# A nanobody against head closure Hc1

Let's begin with an arginine. It sits on a helix of our target, head closure Hc1, near small alanines, and offers both a charged tip and a long flank to pack against. Every structure and binding outcome here is a computer prediction, with no experiment behind it.

The target sequence: MAKYDYAGAEKRARKQIDRYGTKYEGVRPAYVYRDESGKEVKVPQGTVSAVGLPVDFGFAEYQNLGVSVGDVKFICYSDDVLKVGDRFTLLGKTFRIKDPRPVAPGGSTIVYRCHMTGV

The starting nanobody: QVQLVESGGGLVQAGGSLRLSCTASGRTSDLFAVAWFRQAPGKERDRVSAINWLLDEIWYHDSVKGRFTISRDNAKNTVYLQMNSLKPEDTAVYYCAASLFLLAEKESEFDYWGQGTQVTVSS

Computed backbone of the complex, before any changes:
């Protein structure tokens, strides 16, 4: 049976995201955790990047994802592994990733459909 | 490079069901999405439903939510529109359209179109 060419689709999707989107430099916030001895460890702020564009959520997504007014879907690709809490400035406003929602049919992420919420 | 053939249209009584099929042939590996549009006489062509298999997303117009279901059979290169609880206002020519554009929504962003299939819902 013919199977869908996800590698080819990834290349074409990235080319389109490159054409219509923008590179965004984002921030991974600093955080603090306790190690196994109970000592507080501070992880400094980092940077992440993605190439993408903000788009509207679909009607099903509003019902199924708990989308709030002002939330944005960020269609992107990245060489980083995007995580909950990563921040990007989109449409002149700072958002954080609430859910990165990767598309990874072959086990490696092709694109992200990030659910972004205001900070 | 892609041909789309719709089938499954016809005449049905209100409350009935039809299943439309859109079979793609040719260079189908380039496609990201299929949408169903419909056009009633004297009206604009409106998007009814869409499926994007790269973004793993499905969309329905409000007027058909809960009644219509879009699905895809990858092995057959076929997208289906299951239409239940049909109403006279669903009467239209239904078109399938396929896109090379990842984020296609507007009619102008669909590259390939079928010839259309008539759906008539009698009261």
């Amino acid at each position: 049976m013919a199977k869908y060419d996800y590698a080819g689709a990834e290349k074409r999707a990235r080319k389109q995201i490159d054409r219509y989107g923008t590179k965004y430099e984002g921030v991974r916030p600093a955080y603090v955790y306790r190690d196994e001895s109970g000592k507080e460890v501070k992880v400094p702020q980092g940077t992440v990047s993605a190439v993408g564009l903000p788009v509207d959520f679909g009607f099903a997504e509003y019902q199924n994802l708990g989308v709030s007014v002002g939330d944005v879907k960020f269609i992107c690709y990245s060489d980083d592994v995007l995580k909950v809490g990563d921040r990007f400035t989109l449409l002149g406003k700072t958002f954080r990733i609430k859910d990165p929602r990767p598309v990874a049919p072959g086990g490696s992420t092709i694109v992200y459909r990030c659910h972004m919420t205001g900070v | 490079q892609v041909q789309l053939v719709e089938s499954g249209g016809g005449l049905v009584q209100a409350g009935g069901s039809l299943r439309l099929s859109c079979t793609a042939s040719g260079r189908t590996s380039d496609l990201f999405a299929v949408a169903w549009f419909r056009q009633a006489p004297g009206k604009e062509r409106d998007r009814v439903s869409a499926i994007n298999w790269l973004l793993d997303e499905i969309w329905y117009h409000d007027s058909v939510k809960g009644r219509f279901t879009i699905s895809r059979d990858n092995a057959k290169n076929t997208v289906y529109l299951q239409m239940n609880s049909l109403k006279p206002e669903d009467t239209a020519v239904y078109y399938c359209a396929a896109s090379l554009f990842l984020l296609a929504e507007k009619e102008s962003e669909f590259d390939y179109w079928g010839q259309g299939t008539q759906v008539t819902v009698s009261s």

Numbering runs sequentially along each chain, with no antibody scheme. Our arginine is target R12, and the binder meets it with CDR1. CDR2 reaches target Y4, K73 and R113, while CDR3 lies against target Q16 and a nonpolar patch nearby. Each design carries substitutions in the binder and is compared with the parent, the best design so far.

## 1. D30E + I58T

This pair ranks far lower than the parent. In the parent, D30 in CDR1 forms a salt bridge with target R12, while I58 in CDR2 has no steady contact. Glutamate keeps the charge, and threonine adds polarity. The variant has no reliable pose, so the contacts cannot explain the drop.

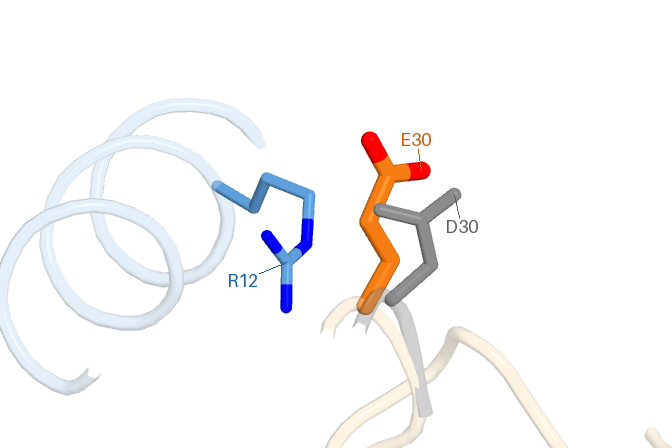
D30E near target R12, overlaid on the parent's pose, with the old side chain gray, the new one orange and target residues blue. Each close-up shows one of several predicted models, with close polar atoms joined by dashes; only those that persist from model to model count as bonds in the text.

## 2. S29T + L103S

These substitutions are expected to hurt. S29 in CDR1 makes a backbone hydrogen bond to target R12, and L103 in CDR3 packs against target L53 and I75. Serine may be too small and polar for that patch, but with two changes and an uncertain pose, this is only an inference.

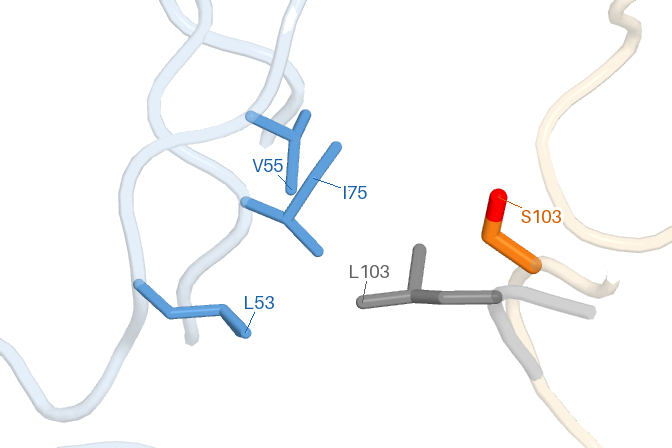
L103S overlaid on the parent's pose, with target L53, V55 and I75.

## 3. F32N + F101Y

This design scores below the parent. The ring of F32 in CDR1 rests on target A9, R12 and A13, whereas F101 in CDR3 only grazes target Q16 and Y20. Alanines leave room on a helix for a flat, nonpolar ring, which asparagine would replace poorly. No dependable pose emerges to test that idea.

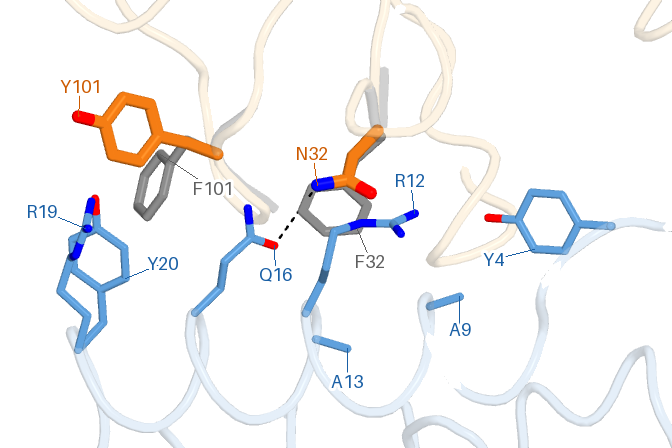
F32N + F101Y, with target residues including A9, R12, A13, Q16 and Y20.

## 4. L54Q + L103P

The predicted effect is strongly negative. Both leucines make hydrophobic contacts, L54 in CDR2 with target I110 and L103 with target L53 and I75. Glutamine brings a polar amide, and proline constrains the backbone. Either could be costly, and the variant cannot be placed with confidence.

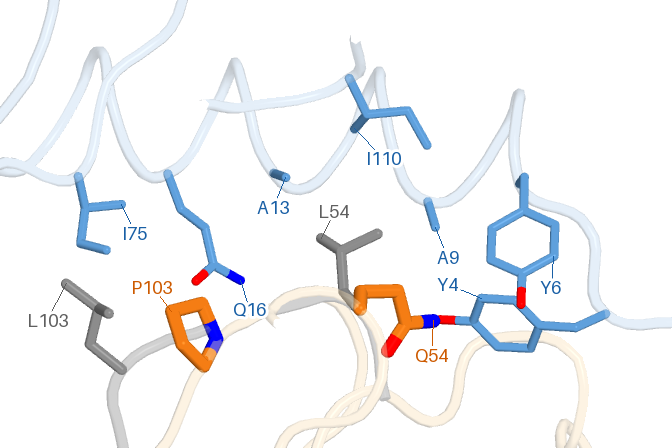
L54Q + L103P overlaid on the parent's pose, with target residues including I75 and I110.

## 5. E57W + I58V

Here the design ranks far lower. E57 in CDR2 forms a salt bridge with target K73 and packs on R113, although it also lies near the like charge of target E61. Tryptophan removes attraction and repulsion together, and adds bulk. With the pose unresolved, we cannot separate that from trimming I58, which has no steady contact.

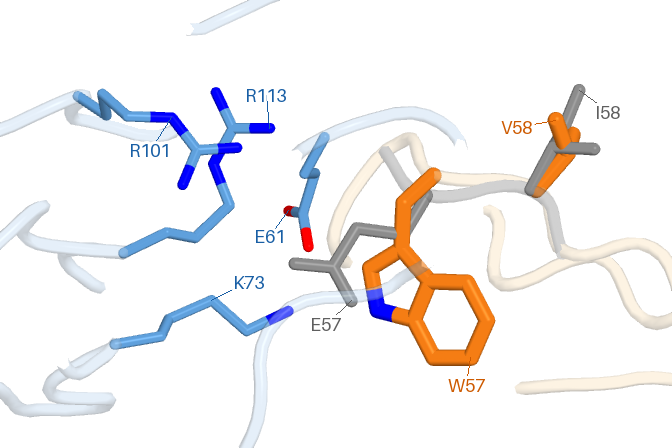
E57W + I58V overlaid on the parent's pose, with target E61, K73, R101 and R113.

## 6. D30S + F32N

This combination is predicted to be highly deleterious. It removes both the charge that pairs with target R12 and the ring that covers target A9, R12 and A13. The pose is uncertain, but both designs containing F32N fall behind, which suggests that the helix prefers a nonpolar partner.

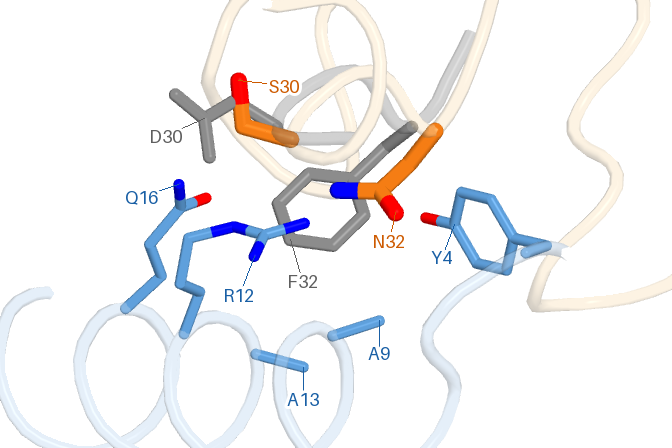
D30S + F32N overlaid on the parent's pose, with target residues including A9, R12 and A13.

## 7. L54S + L102R

These changes are expected to hurt badly. Binder L54 packs on target I110, and L102 in CDR3 packs on target A13 and I17 while its backbone bonds to Q16. A hydroxyl and a positive charge seem poor matches for those greasy surfaces, though no trustworthy pose shows it.

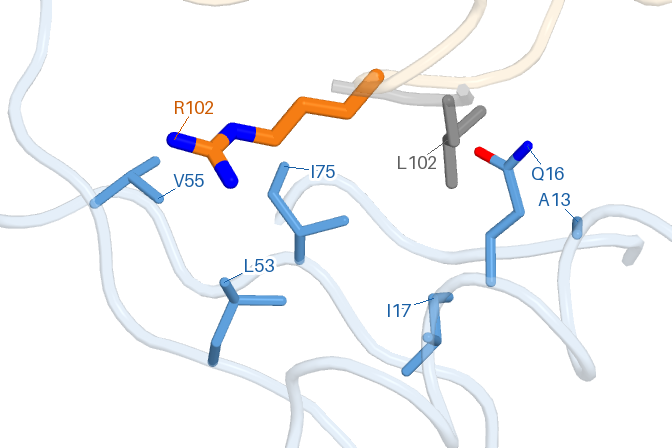
L102R, with target residues including A13, Q16 and I17.

## 8. D30E + W53I

This design scores far above the parent. At binder position 30, the salt bridge to target R12 gives way to packing on the same arginine. In CDR2, I53 still packs on target Y4 but lacks tryptophan's hydrogen bond. Binder L54 gains target Y6, while L103 loses target I75.

Perhaps the smaller isoleucine lets CDR2 settle against the tyrosines. D30E also appears in design 1, with the opposite outcome, so its partner substitution evidently matters, but neither change is isolated. Both go into the new parent.

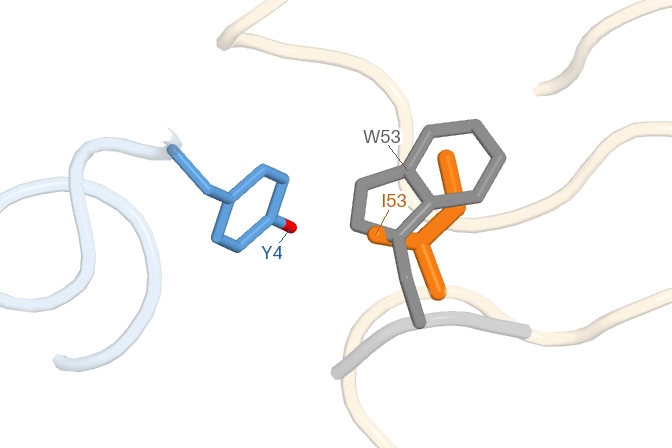
W53I beside target Y4.

## 9. L31Q + F32W

The predicted effect is large and negative. In this parent, the backbone of L31 in CDR1 bonds to target Y4, and F32 covers target A9, R12, A13 and Q16. Tryptophan may be too big for that space, or glutamine may unsettle the loop. The pose is too uncertain to say.

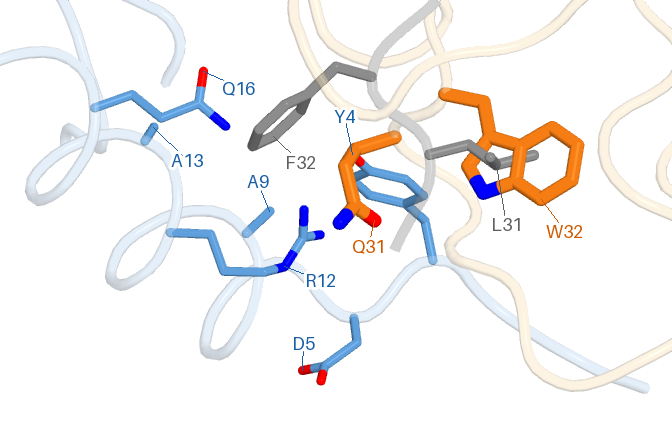
L31Q + F32W overlaid on the parent's pose, with target residues including Y4, A9, R12 and A13.

## 10. L55A + F101A

The double alanine design ranks far lower. L55 in CDR2 packs on target R113 and makes a backbone hydrogen bond to it, while F101 touches the target only lightly. Alanine could keep a backbone bond but offers little packing surface. Lost packing is a plausible cause, with no firm pose to confirm it.

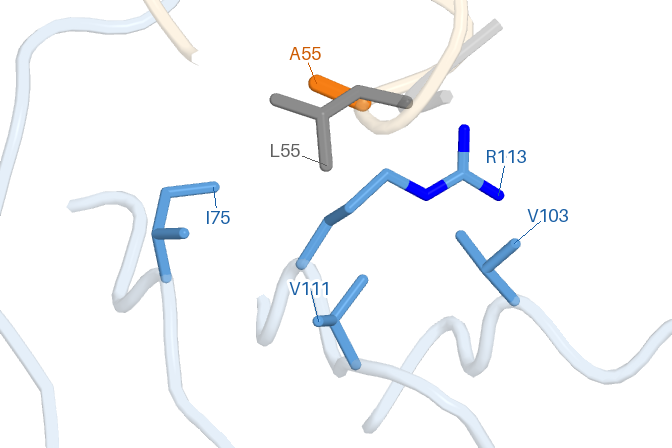
L55A overlaid on the parent's pose, with target I75, V103, V111 and R113.

## 11. S29R + L100Y

This pair is predicted to be strongly deleterious. Binder S29 and L100, the latter in CDR3, make backbone hydrogen bonds to target R12 and Q16, respectively. Both replacements are bulkier, and the new arginine could repel target R12. The variant finds no convincing pose, so these remain guesses.

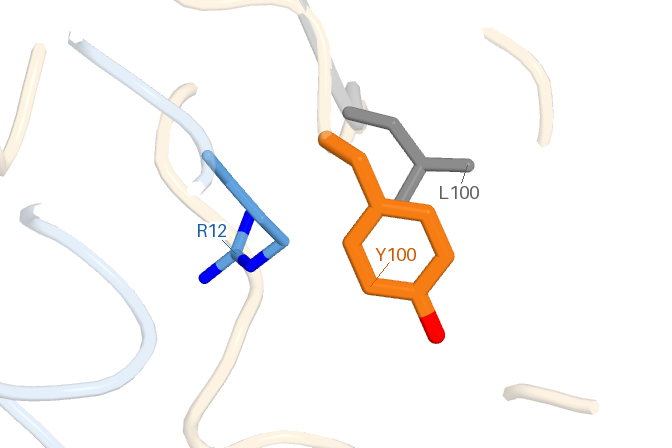
L100Y overlaid on the parent's pose, with target R12.

## 12. L54V + L100N

These substitutions are expected to help. Binder position 54 trades packing on target Y6 for V111, and N100 keeps the backbone bond to target Q16. Binder L55 gains target I75, and D56 gains packing on target V103 and a backbone bond to R113. Binder L103 loses target L53.

Valine, shorter but still hydrophobic, may let CDR2 sit closer, though asparagine could contribute too. The pair is carried forward as the new parent.

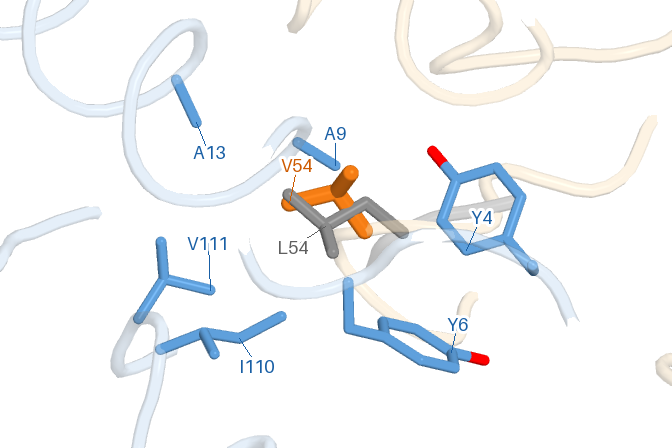
L54V, with target residues including Y6, I110 and V111.

## 13. I53W + D56G

This design ranks lower. The restored tryptophan regains its hydrogen bond to target Y4 but lacks isoleucine's packing on Y6. Binder G56 keeps the backbone bond to target R113 and loses V103. Packing also disappears between binder F32 and target Q16, binder V54 and target V111, and binder L55 and target R113. The regained bond apparently cannot offset the looser fit, whichever substitution causes it.

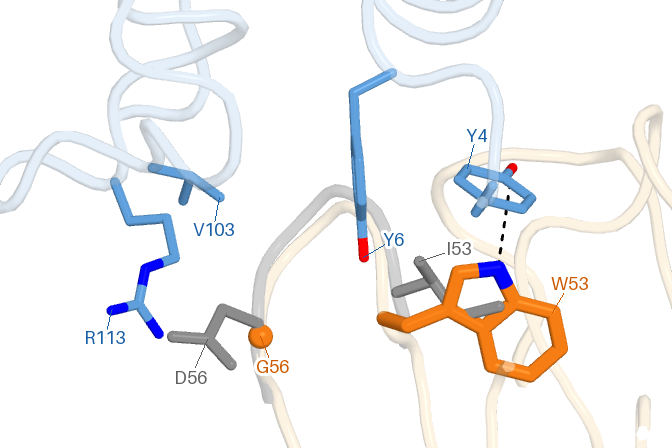
I53W + D56G, with target Y4, Y6, V103 and R113.

## 14. S29E + D56S

The predicted effect is negative. By now, binder S29 nestles against target D5, G8 and A9 and hydrogen bonds to R12. Glutamate makes only a backbone bond to R12, with no salt bridge. Binder S56 keeps aspartate's contacts with target V103 and R113. The visible loss thus lies at position 29, although removing the charge at 56 may also matter.

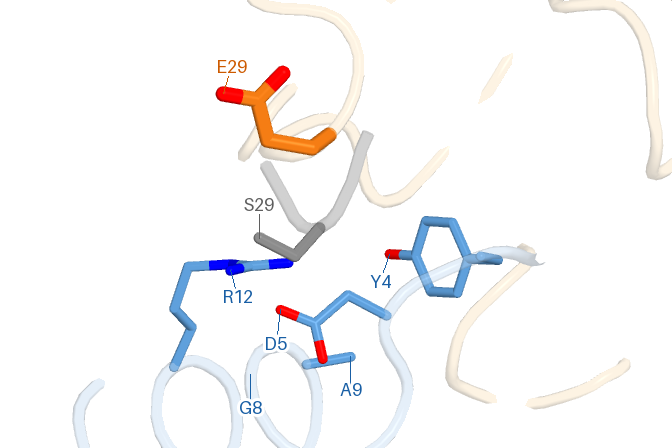
S29E, with target residues including D5, G8, A9 and R12.

## 15. R27A + V54M

This design scores below the parent. In CDR1, A27 removes a like charge near target R12 and makes no steady contact. Binder M54 leaves target V111 for A9, A13 and I110. Binder L102 gains target A13, but D56 loses target V103. The longer methionine may shift CDR2 unfavorably, yet these mixed changes do not clearly explain the result.

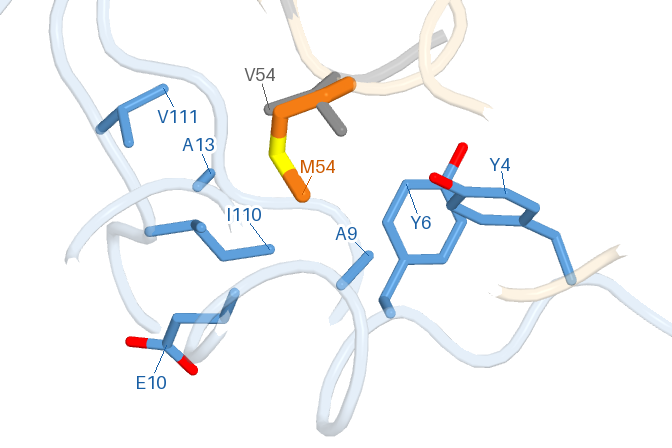
V54M, with target residues including A9, A13, I110 and V111.

## What this target wants

The best design overall is design 12, carrying D30E + W53I + L54V + L100N. It ranks far higher than the start, and its predicted interface is moderately confident.

Its sequence: QVQLVESGGGLVQAGGSLRLSCTASGRTSELFAVAWFRQAPGKERDRVSAINIVLDEIWYHDSVKGRFTISRDNAKNTVYLQMNSLKPEDTAVYYCAASNFLLAEKESEFDYWGQGTQVTVSS

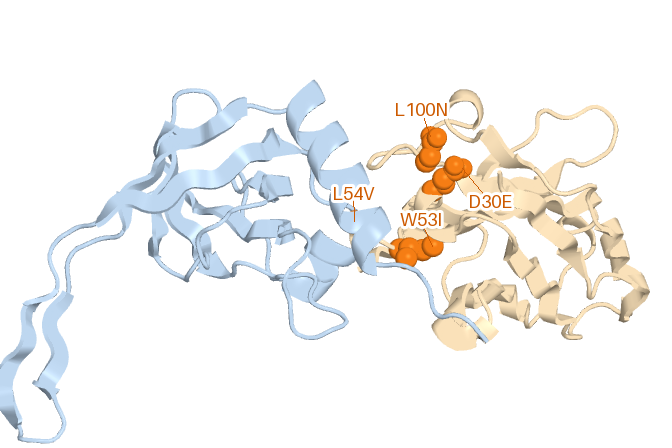
The whole final complex, with the target pale blue, the binder pale orange and side chains that differ from the start as orange spheres.

Because the substitutions come in pairs, preferences at single positions are inferences. In CDR1, the predictions favor a small serine at 29 and phenylalanine at 32 against the target helix around R12. Glutamate is acceptable at 30, and the salt bridge there appears dispensable.

In CDR2, they favor compact hydrophobic side chains: isoleucine at 53 for target Y4 and Y6, valine at 54 for target V111, and leucine at 55 for target I75 and R113. Acidic residues at 56 and 57 suit the area around target R113 and K73.

In CDR3, binder N100 and L102 hold target Q16 through backbone bonds, while nonpolar F101 and L102 cover target Y20 and I17.

The predictions argue against long charged side chains at 29, tryptophan at 53 or 57, and polar replacements at 32, 54 or 102. Above all, they favor close packing by side chains of the right size, even at the cost of a hydrogen bond or salt bridge.